The target is ribosomal silencing factor RsfS from Blattabacterium.

Target sequence: MLLDKIIEGIQMVKGKDISVINLKKNTNFICDYFVICNGDSHNQVYAISQSIEKITVEKLQKKPWHVEGLKNKEWILVDYISIVVHIFQKQIRFYYDIENLWNHNSIHKKI

Starting minibinder sequence: SEFEKIKKKAQKELKKIQKQIKKLNKKLAKGEGDPEELEKEIRRLRVELWRTAMEAGKEMAAAQ

Backbone model:
Amino acid sequence: MLLDKIIEGIQMVKGKDISVINLKKNTNFICDYFVICNGDSHNQVYAISQSIEKITVEKLQKKPWHVEGLKNKEWILVDYISIVVHIFQKQIRFYYDIENLWNHNSIHKKI
Amino acid sequence: SEFEKIKKKAQKELKKIQKQIKKLNKKLAKGEGDPEELEKEIRRLRVELWRTAMEAGKEMAAAQ
């Protein structure tokens, strides 16, 4: 439910390179999923974050617990507790580094 | 390498914060303490966690 609506929100504003990382096997981890995607510009990164929130509020009555990175919009993080969304500009290489930072056992799914 | 040093340092710090969050979640599950205060502290720690991770990611990218 929540995961599907987040993905829908990304796709509606043409967010790209959507990866879903299943973290449920990591018993010490603080969420069940990372959802990672790219925008082509800081404006699109922001638009993706707004599209996600609009859909989750309208369809599920769920607001993000916290949003980080709104100041410069190079990388926006949207925390729904069970799912954490990472939205960053396409040219930022740390996308792959952030996935490896968490030292987790996980299942990657690209859409 | 500088990348690996930054990564290991960040992983240690992130693990420390995650353990703090886990401890508080266990208190919530047991009904110990004031649930509003526990949730407020968990939220603060999650923000600290994400800010730490995002700063580490920027430093790691810069080291490459």
């Amino acid at each position: 439910m929540l995961l599907d609506k987040i993905i829908e929100g990304i796709q509606m504003v043409k967010g790209k390179d959507i990866s879903v990382i299943n973290l449920k096997k990591n018993t010490n981890f603080i969420c069940d999923y990372f959802v990672i995607c790219n925008g082509d510009s800081h404006n699109q990164v922001y638009a993706i974050s707004q599209s996600i929130e609009k859909i989750t509020v309208e369809k599920l009555q769920k607001k993000p617990w916290h949003v980080e990175g709104l100041k410069n919009k190079e990388w926006i993080l949207v925390d729904y507790i069970s799912i954490v969304v990472h939205i960053f500009q396409k040219q930022i290489r740390f996308y792959y580094d952030i996935e490896n930072l968490w030292n987790h056992n996980s299942i990657h799914k690209k859409i | 390498s500088e990348f690996e040093k930054i990564k290991k340092k960040a992983q240690k710090e992130l693990k420390k914060i995650q353990k703090q969050i886990k401890k508080l979640n266990k208190k919530l599950a047991k009904g110990e303490g004031d649930p509003e205060e526990l949730e407020k502290e968990i939220r603060r720690l999650r923000v600290e966690l994400w800010r730490t991770a995002m700063e580490a990611g920027k430093e790691m990218a810069a080291a490459q």

All structures and binding outcomes described here were computed, not measured.

## Mutant 1: position 57

Carrying Gly57→Ala, the binder was predicted to bind better than the starting design. Gly57, in helix 2, had only grazed target Phe94. The new methyl group rested on target Trp75, while binder Ala61 gained contacts with target Tyr95 and Tyr96. Alanine may have both filled a small gap and steadied the helix. This mutant became the template, the best design so far and the basis for further replacements.

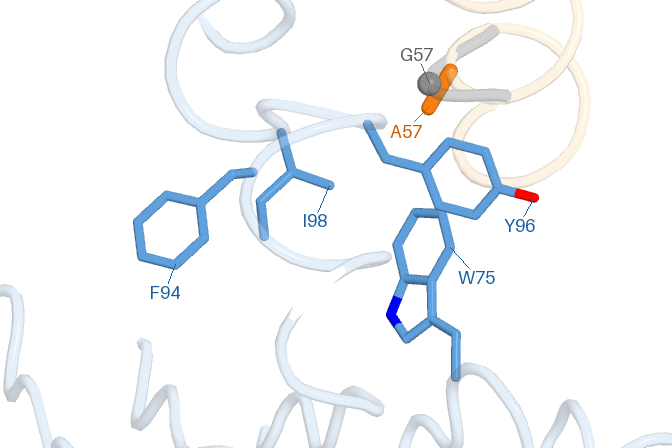
Gly57→Ala beside target Trp75, Phe94 and Tyr96, with the old side chain gray, the new one orange and target residues blue. Here and below, any dashes link polar atoms that lie close in one sampled model; the text follows the consensus of the predictions, so the two can differ.

## Mutant 2: position 53

The Ala53→Leu variant was about level with the template in predicted binding. In helix 2, leucine kept alanine's contact with target Trp102 and also reached target Leu101, but binder Leu14 lost its own contact there. The exchange may have cancelled out, and the template stayed.

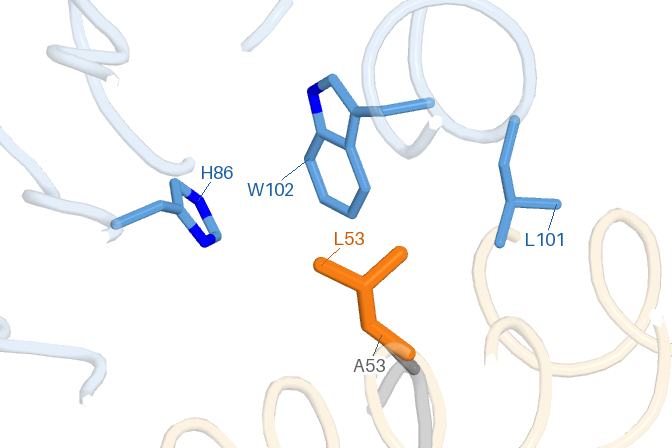
Ala53→Leu with target His86, Leu101 and Trp102.

## Mutant 3: position 43

Arg43→Ala was flagged for a predicted loss of affinity. Both side chains lay against target Trp65 from helix 2, but only arginine hydrogen-bonded to its backbone. Losing that bond was the likely cost, and the template kept Arg43.

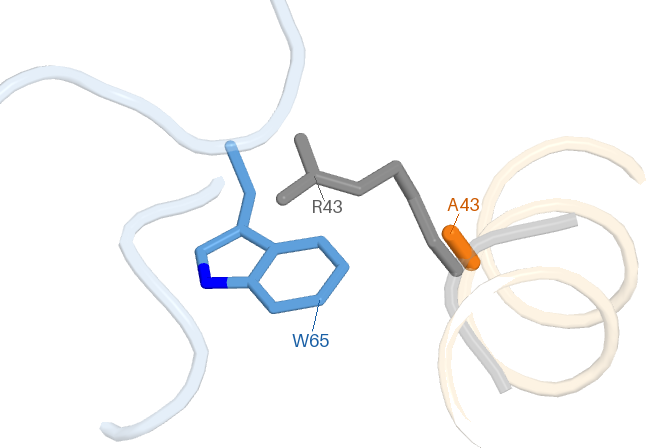
Arg43→Ala beside target Trp65.

## Mutant 4: positions 3, 35 and 43

Together, Phe3→Tyr, Pro35→Ala and Arg43→Ala probably impaired binding, by the prediction. Tyr3, in helix 1, added a hydrogen bond to target Asn100, while position 35 in helix 2 had no lasting contact either way. Ala43 again gave up the bond to the target's Trp65 backbone, which could account for the setback. None was carried forward.

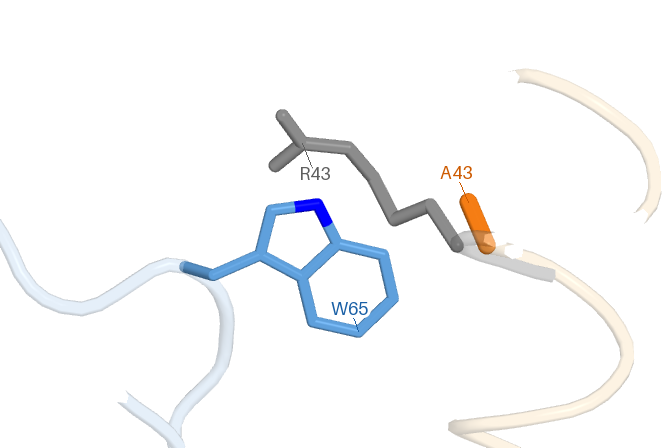
Arg43→Ala in this mutant, with target Trp65.

## Mutant 5: position 15

With Lys15→Glu in place, recognition of the target was expected to continue much as before. Neither residue held a stable contact from this helix 1 site, which may explain why reversing the charge mattered little. Binder Lys7 lost its hydrogen bond to target Asn100, while binder Gln11 gained one to that residue's backbone. The template was retained.

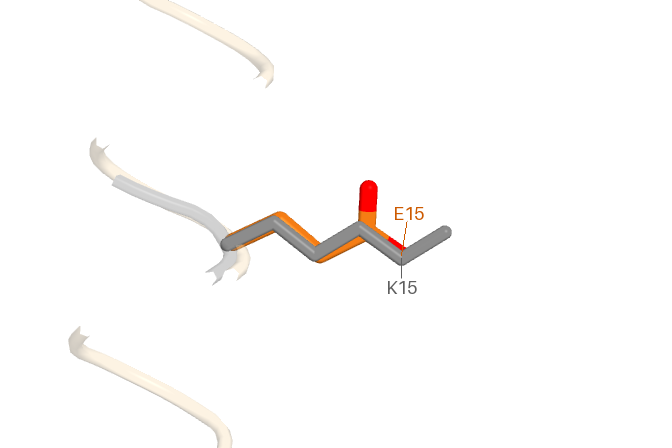
Lys15→Glu, with no target residue near enough to draw.

## Mutant 6: positions 3, 22 and 58

According to the model, Phe3→Leu, Lys22→Leu and Lys58→Trp likely diminished binding. In helix 1, Leu3 lost a marginal contact with target Asn100, and Leu22 stayed against target Asn28. In helix 2, Lys58 had leaned on target Tyr96, whereas tryptophan merely skimmed target Trp75. The rigid ring may have fitted less well than lysine's flexible chain, though its effect was not isolated. The set was dropped.

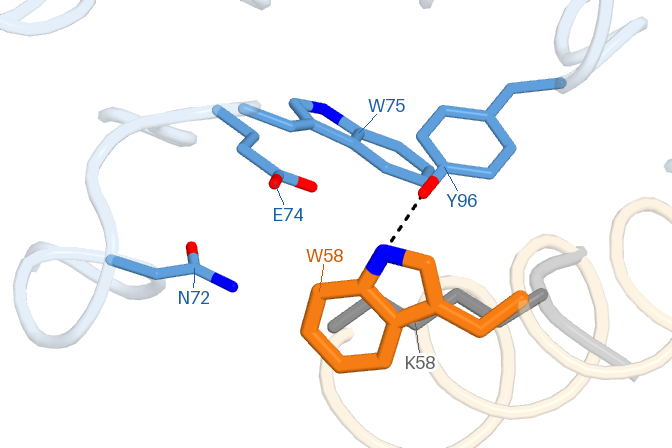
Lys58→Trp with target Asn72, Glu74, Trp75 and Tyr96.

## Mutant 7: positions 10, 53 and 60

Carrying Ala10→Gly, Ala53→Leu and Met60→Lys, the binder improved on the template in predicted binding. Position 10, in helix 1, still only brushed target Leu101. Leu53 this time bridged target Trp75 and Trp102. Late in helix 2, Lys60 settled against target Leu101, which methionine had scarcely reached, and hydrogen-bonded to the target's Tyr96 backbone.

Lysine's hydrocarbon stem and amine tip plausibly suited a nonpolar patch beside a backbone carbonyl. Leu53 alone had been neutral, so the gain apparently needed at least one partner replacement. This mutant became the template, although binder Arg43 no longer hydrogen-bonded to target Trp65.

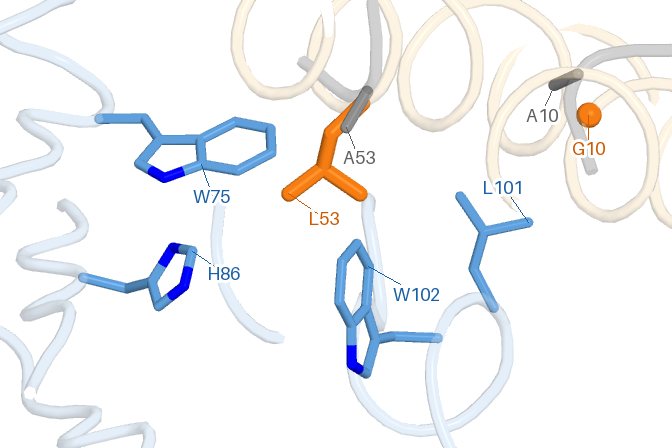
Ala53→Leu and Ala10→Gly with target Trp75, Leu101 and Trp102.

## Mutant 8: positions 22, 53 and 60

The variant with Lys22→Leu, Leu53→Trp and Lys60→Met was computed to bind much like the template. Position 22 remained against target Phe29. Trp53 kept leucine's partners and added target Phe34, His86 and Ile98, while Met60 reached target Trp102 but gave up the bond to target Tyr96. Broader packing may have offset lost hydrogen bonding. The template did not change.

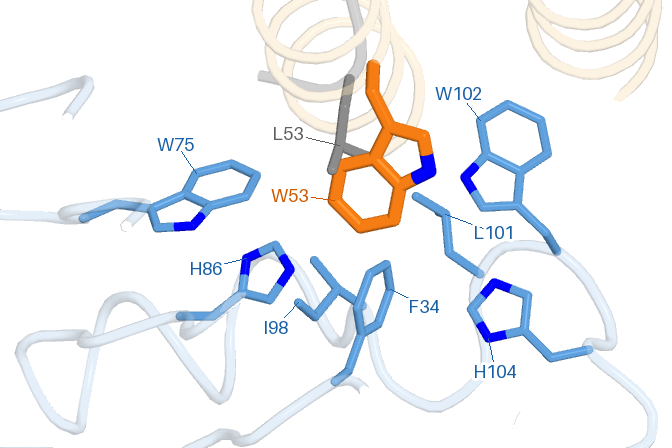
Leu53→Trp among target Phe34, Trp75, His86, Ile98 and Trp102.

## Mutant 9: positions 14, 49 and 53

Leu14→Ile, Leu49→Phe and Leu53→Val drew a flag for a large predicted affinity loss. Ile14, in helix 1, lost target Leu101. In helix 2, Phe49 traded target Trp102 for target Phe29, and the shorter Val53 no longer reached target Trp75. All remained hydrophobic, suggesting that shape mattered; isoleucine and valine also favor helices less than leucine does. The leucines stayed.

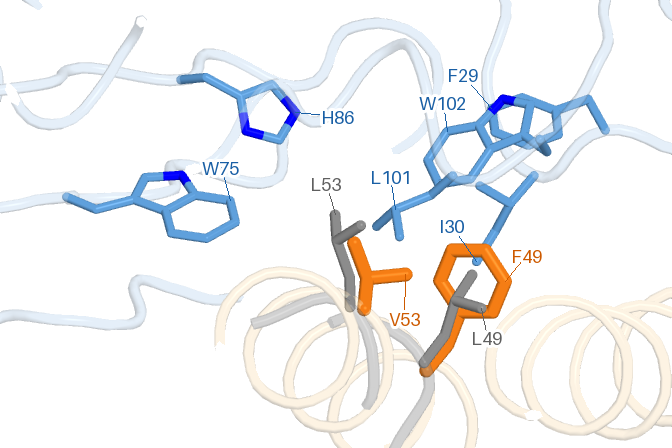
Leu53→Val and Leu49→Phe with target Phe29, Ile30, Trp75 and Trp102.

## Mutant 10: positions 15, 43 and 47

With Lys15→Glu, Arg43→Ala and Val47→Ile made together, recognition was expected to improve. Glu15 came just within reach of target Asn28, and Ala43 still touched target Trp65. Ile47, in helix 2, covered target Trp65 and His66 as valine had, perhaps more snugly, though the contacts did not clearly explain the gain.

Arg43→Ala had hurt earlier, but this template already lacked the arginine's hydrogen bond, so removing the side chain probably cost less. This mutant became the template.

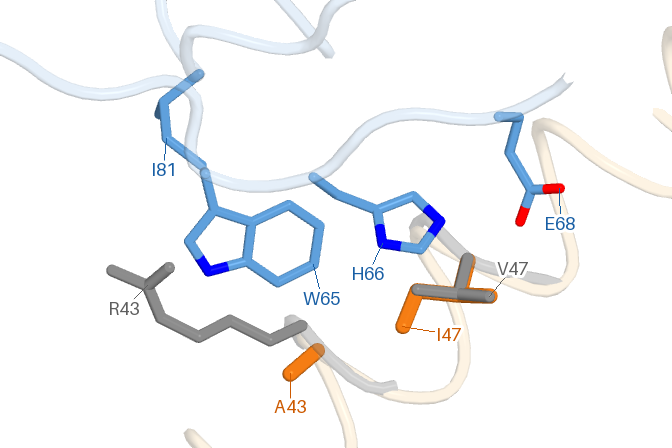
Val47→Ile and Arg43→Ala with target Trp65 and His66.

## Mutant 11: positions 51, 57 and 61

By the model's account, Arg51→Lys, Ala57→Val and Ala61→Leu, all in helix 2, likely diminished binding sharply. Lys51 still touched target Glu68 but lost the salt bridge, despite keeping the charge. Val57 and Leu61 retained their aromatic partners, yet binder Lys58 and Lys60 lost their contacts with target Tyr96. The added bulk may have propped this end of the helix away. The set was discarded.

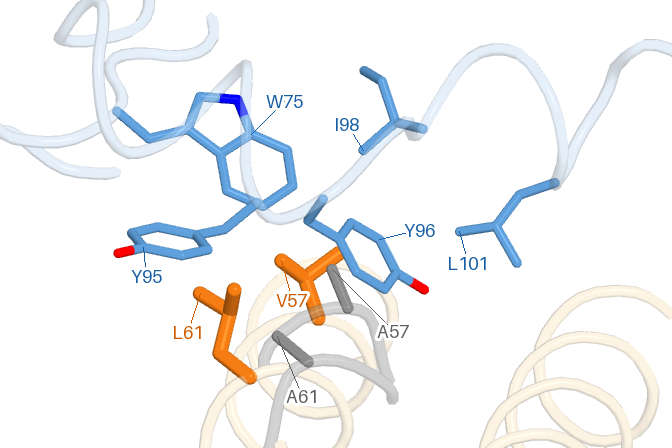
Ala57→Val and Ala61→Leu with target Trp75, Tyr95 and Tyr96.

## Mutant 12: positions 11, 18 and 46

Carrying Gln11→Met, Gln18→Asp and Arg46→Gly, the binder fell far below the template in predicted binding. Arg46, in helix 2, had formed a salt bridge with target Asp79 and hydrogen bonds to the backbones of target Ile30 and Ile81. Glycine supplied none of these, plausibly a major cost. In helix 1, Met11 lost the bond to the target's Leu101 backbone, and Asp18 left target Trp102 while bonding to the target's Ile30 backbone. Nothing was retained.

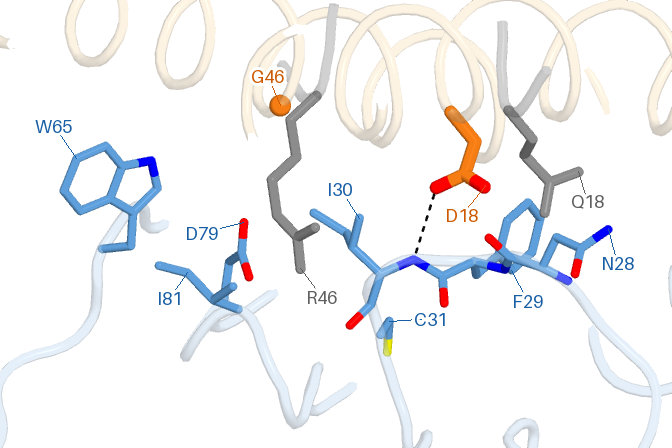
Gln18→Asp and Arg46→Gly with target Phe29, Ile30, Asp79 and Ile81.

## Mutant 13: positions 50, 53 and 60

The variant with Trp50→Phe, Leu53→Met and Lys60→Tyr was modelled as a far weaker binder than the template. In helix 2, Phe50 preserved most of tryptophan's packing but lost target Trp102 and, lacking the ring NH, the hydrogen bond to target Asp79. Met53 exchanged target Trp75 for target Phe34 and His86, and Tyr60 made no bond to target Tyr96. Packing apparently could not make up for the missing polar links, and the template stood.

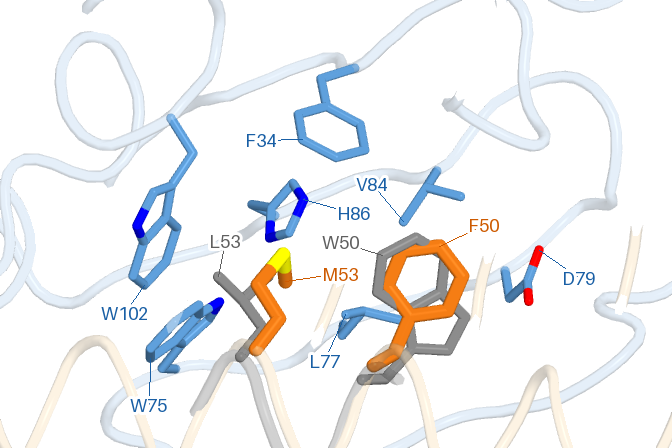
Trp50→Phe and Leu53→Met with target Phe34, Trp75, Asp79 and Trp102.

## Mutant 14: positions 22, 46 and 54

Lys22→Phe, Arg46→His and Met54→Gln were flagged for a steep fall in computed affinity. Phe22 swapped a bond to the target's Thr27 backbone for contact with target Phe29. His46 hydrogen-bonded to target Ile30 and Asp79 but lacked the salt bridge and the bond to target Ile81. Gln54, in helix 2, lost target Glu68. The binder also shifted on the target, making individual effects hard to separate. The mutant was set aside.

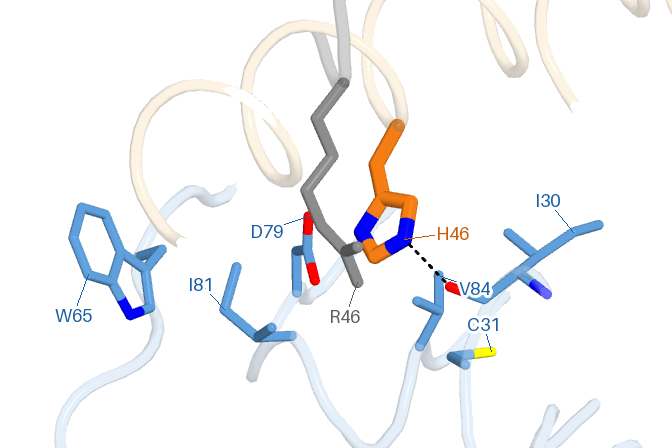
Arg46→His with target Ile30, Asp79, Ile81 and Val84.

## Mutant 15: positions 47, 49 and 58

Ile47→Arg, Leu49→Asp and Lys58→Phe probably impaired binding severely, by the prediction. The binder could not be placed reliably, so its new contacts were unknown. Ile47 had lain against target Trp65 and His66, Leu49 against target Ile30 and Trp102, and Lys58 against target Tyr96. Putting charges into largely nonpolar contacts was a plausible cause. The template was kept.

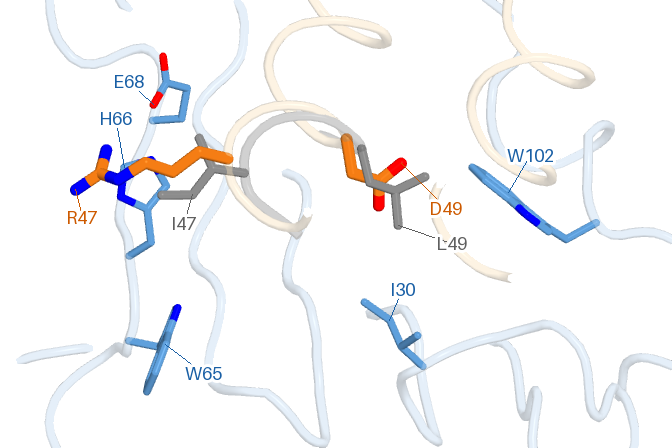
Ile47→Arg and Leu49→Asp with target Ile30, Trp65, His66 and Trp102.

## Mutant 16: positions 7, 46 and 57

With Lys7→Gly, Arg46→Glu and Ala57→Val made, recognition was expected to deteriorate greatly. No dependable bound arrangement emerged, leaving only the old contacts as a guide. Glu46 would face the like charge of target Asp79, Gly7 would remove helix 1's side-chain bond to target Asn100, and Val57 might crowd target Trp75 and Tyr96. None was adopted.

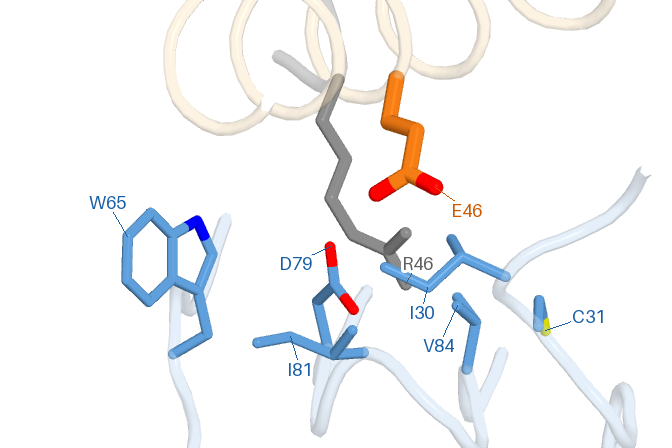
Arg46→Glu with target Ile30, Trp65, Asp79 and Ile81.

## Mutant 17: positions 19, 54 and 56

The model indicated that Lys19→Arg, Met54→Arg and Ala56→Glu likely diminished binding by a wide margin. Arg19 in helix 1 and Glu56 in helix 2 lost faint contacts with target Asn28 and Leu101, respectively. Arg54 kept methionine's partners, target Glu68 and Trp75, and even bonded to the latter's backbone, while binder Lys7 parted from target Asn100. These changes hardly explained so large a drop; partial burial of new charges may have contributed. The template remained.

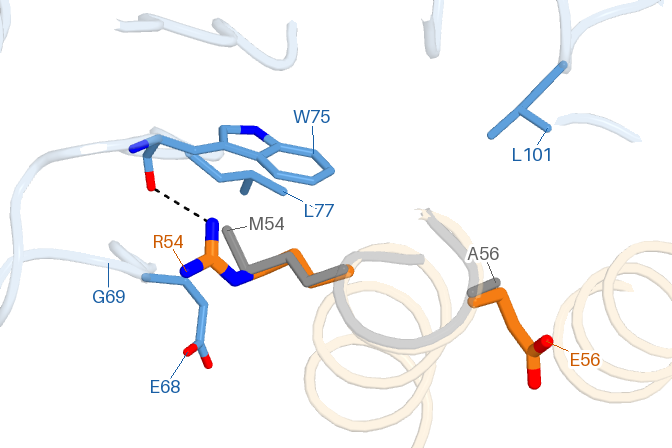
Met54→Arg and Ala56→Glu with target Glu68, Trp75 and Leu101.

## Mutant 18: positions 7, 21 and 53

Carrying Lys7→Arg, Ile21→Leu and Leu53→Lys, the binder was predicted to bind far less well than the template. In helix 1, Arg7 lost target Asn100, Leu21 stayed against target Ile30, and binder Gln11 and Leu14 both released target Leu101. Lys53 kept target Trp102 but lost target Trp75, and its charge was probably ill suited to this aromatic site. The replacements were not kept.

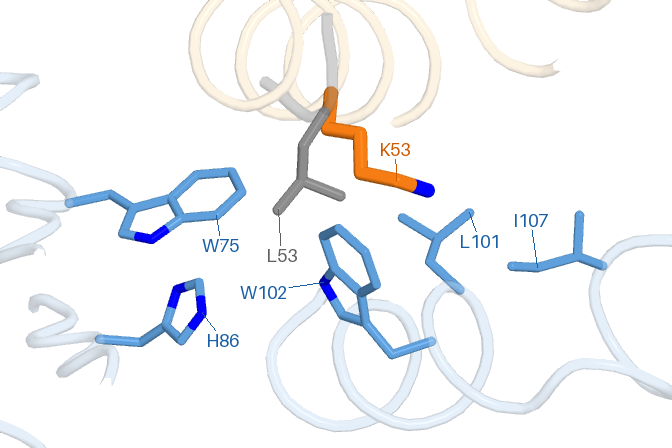
Leu53→Lys with target Trp75, His86, Leu101 and Trp102.

## What the predictions favor

The best design was mutant 10, predicted to bind far better than the start, with a confidently modelled interface. It carried Ala10→Gly, Lys15→Glu, Arg43→Ala, Val47→Ile, Ala53→Leu, Gly57→Ala and Met60→Lys.

Final sequence: SEFEKIKKKGQKELEKIQKQIKKLNKKLAKGEGDPEELEKEIARLRIELWRTLMEAAKEKAAAQ

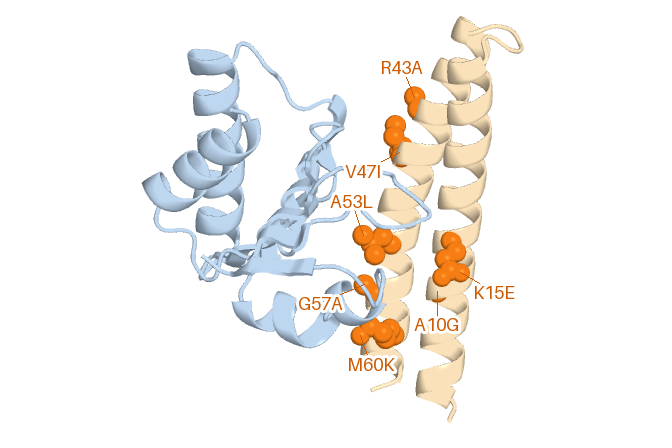
The final complex, with the target pale blue, the binder pale orange and side chains that differ from the start as orange spheres.

Most mutants combined replacements, so preferences at single positions are largely inferred. The predictions favored a helix 2 with polar anchors: Arg46 and Trp50 engaging target Asp79, Arg51 pairing with target Glu68, and Lys60 reaching the target's Tyr96 backbone.

Around these, they favored fitted nonpolar side chains: Ile47 on target Trp65 and His66, Leu49 on target Ile30 and Trp102, Met54 on target Trp75, and helix 1's Leu14 on target Leu101 and Trp102. Binder position 53 suited leucine, or possibly tryptophan, spanning target Trp75 and Trp102. Alanine suited binder positions 57 and 61, and served at 43 once arginine's hydrogen bond was gone.

The predictions argued against combinations that replaced binder Arg46, Trp50 or Arg51, reshaped its interface leucines, enlarged Ala57 and Ala61, or put charges at its positions 47, 49, 53, 54 or 56.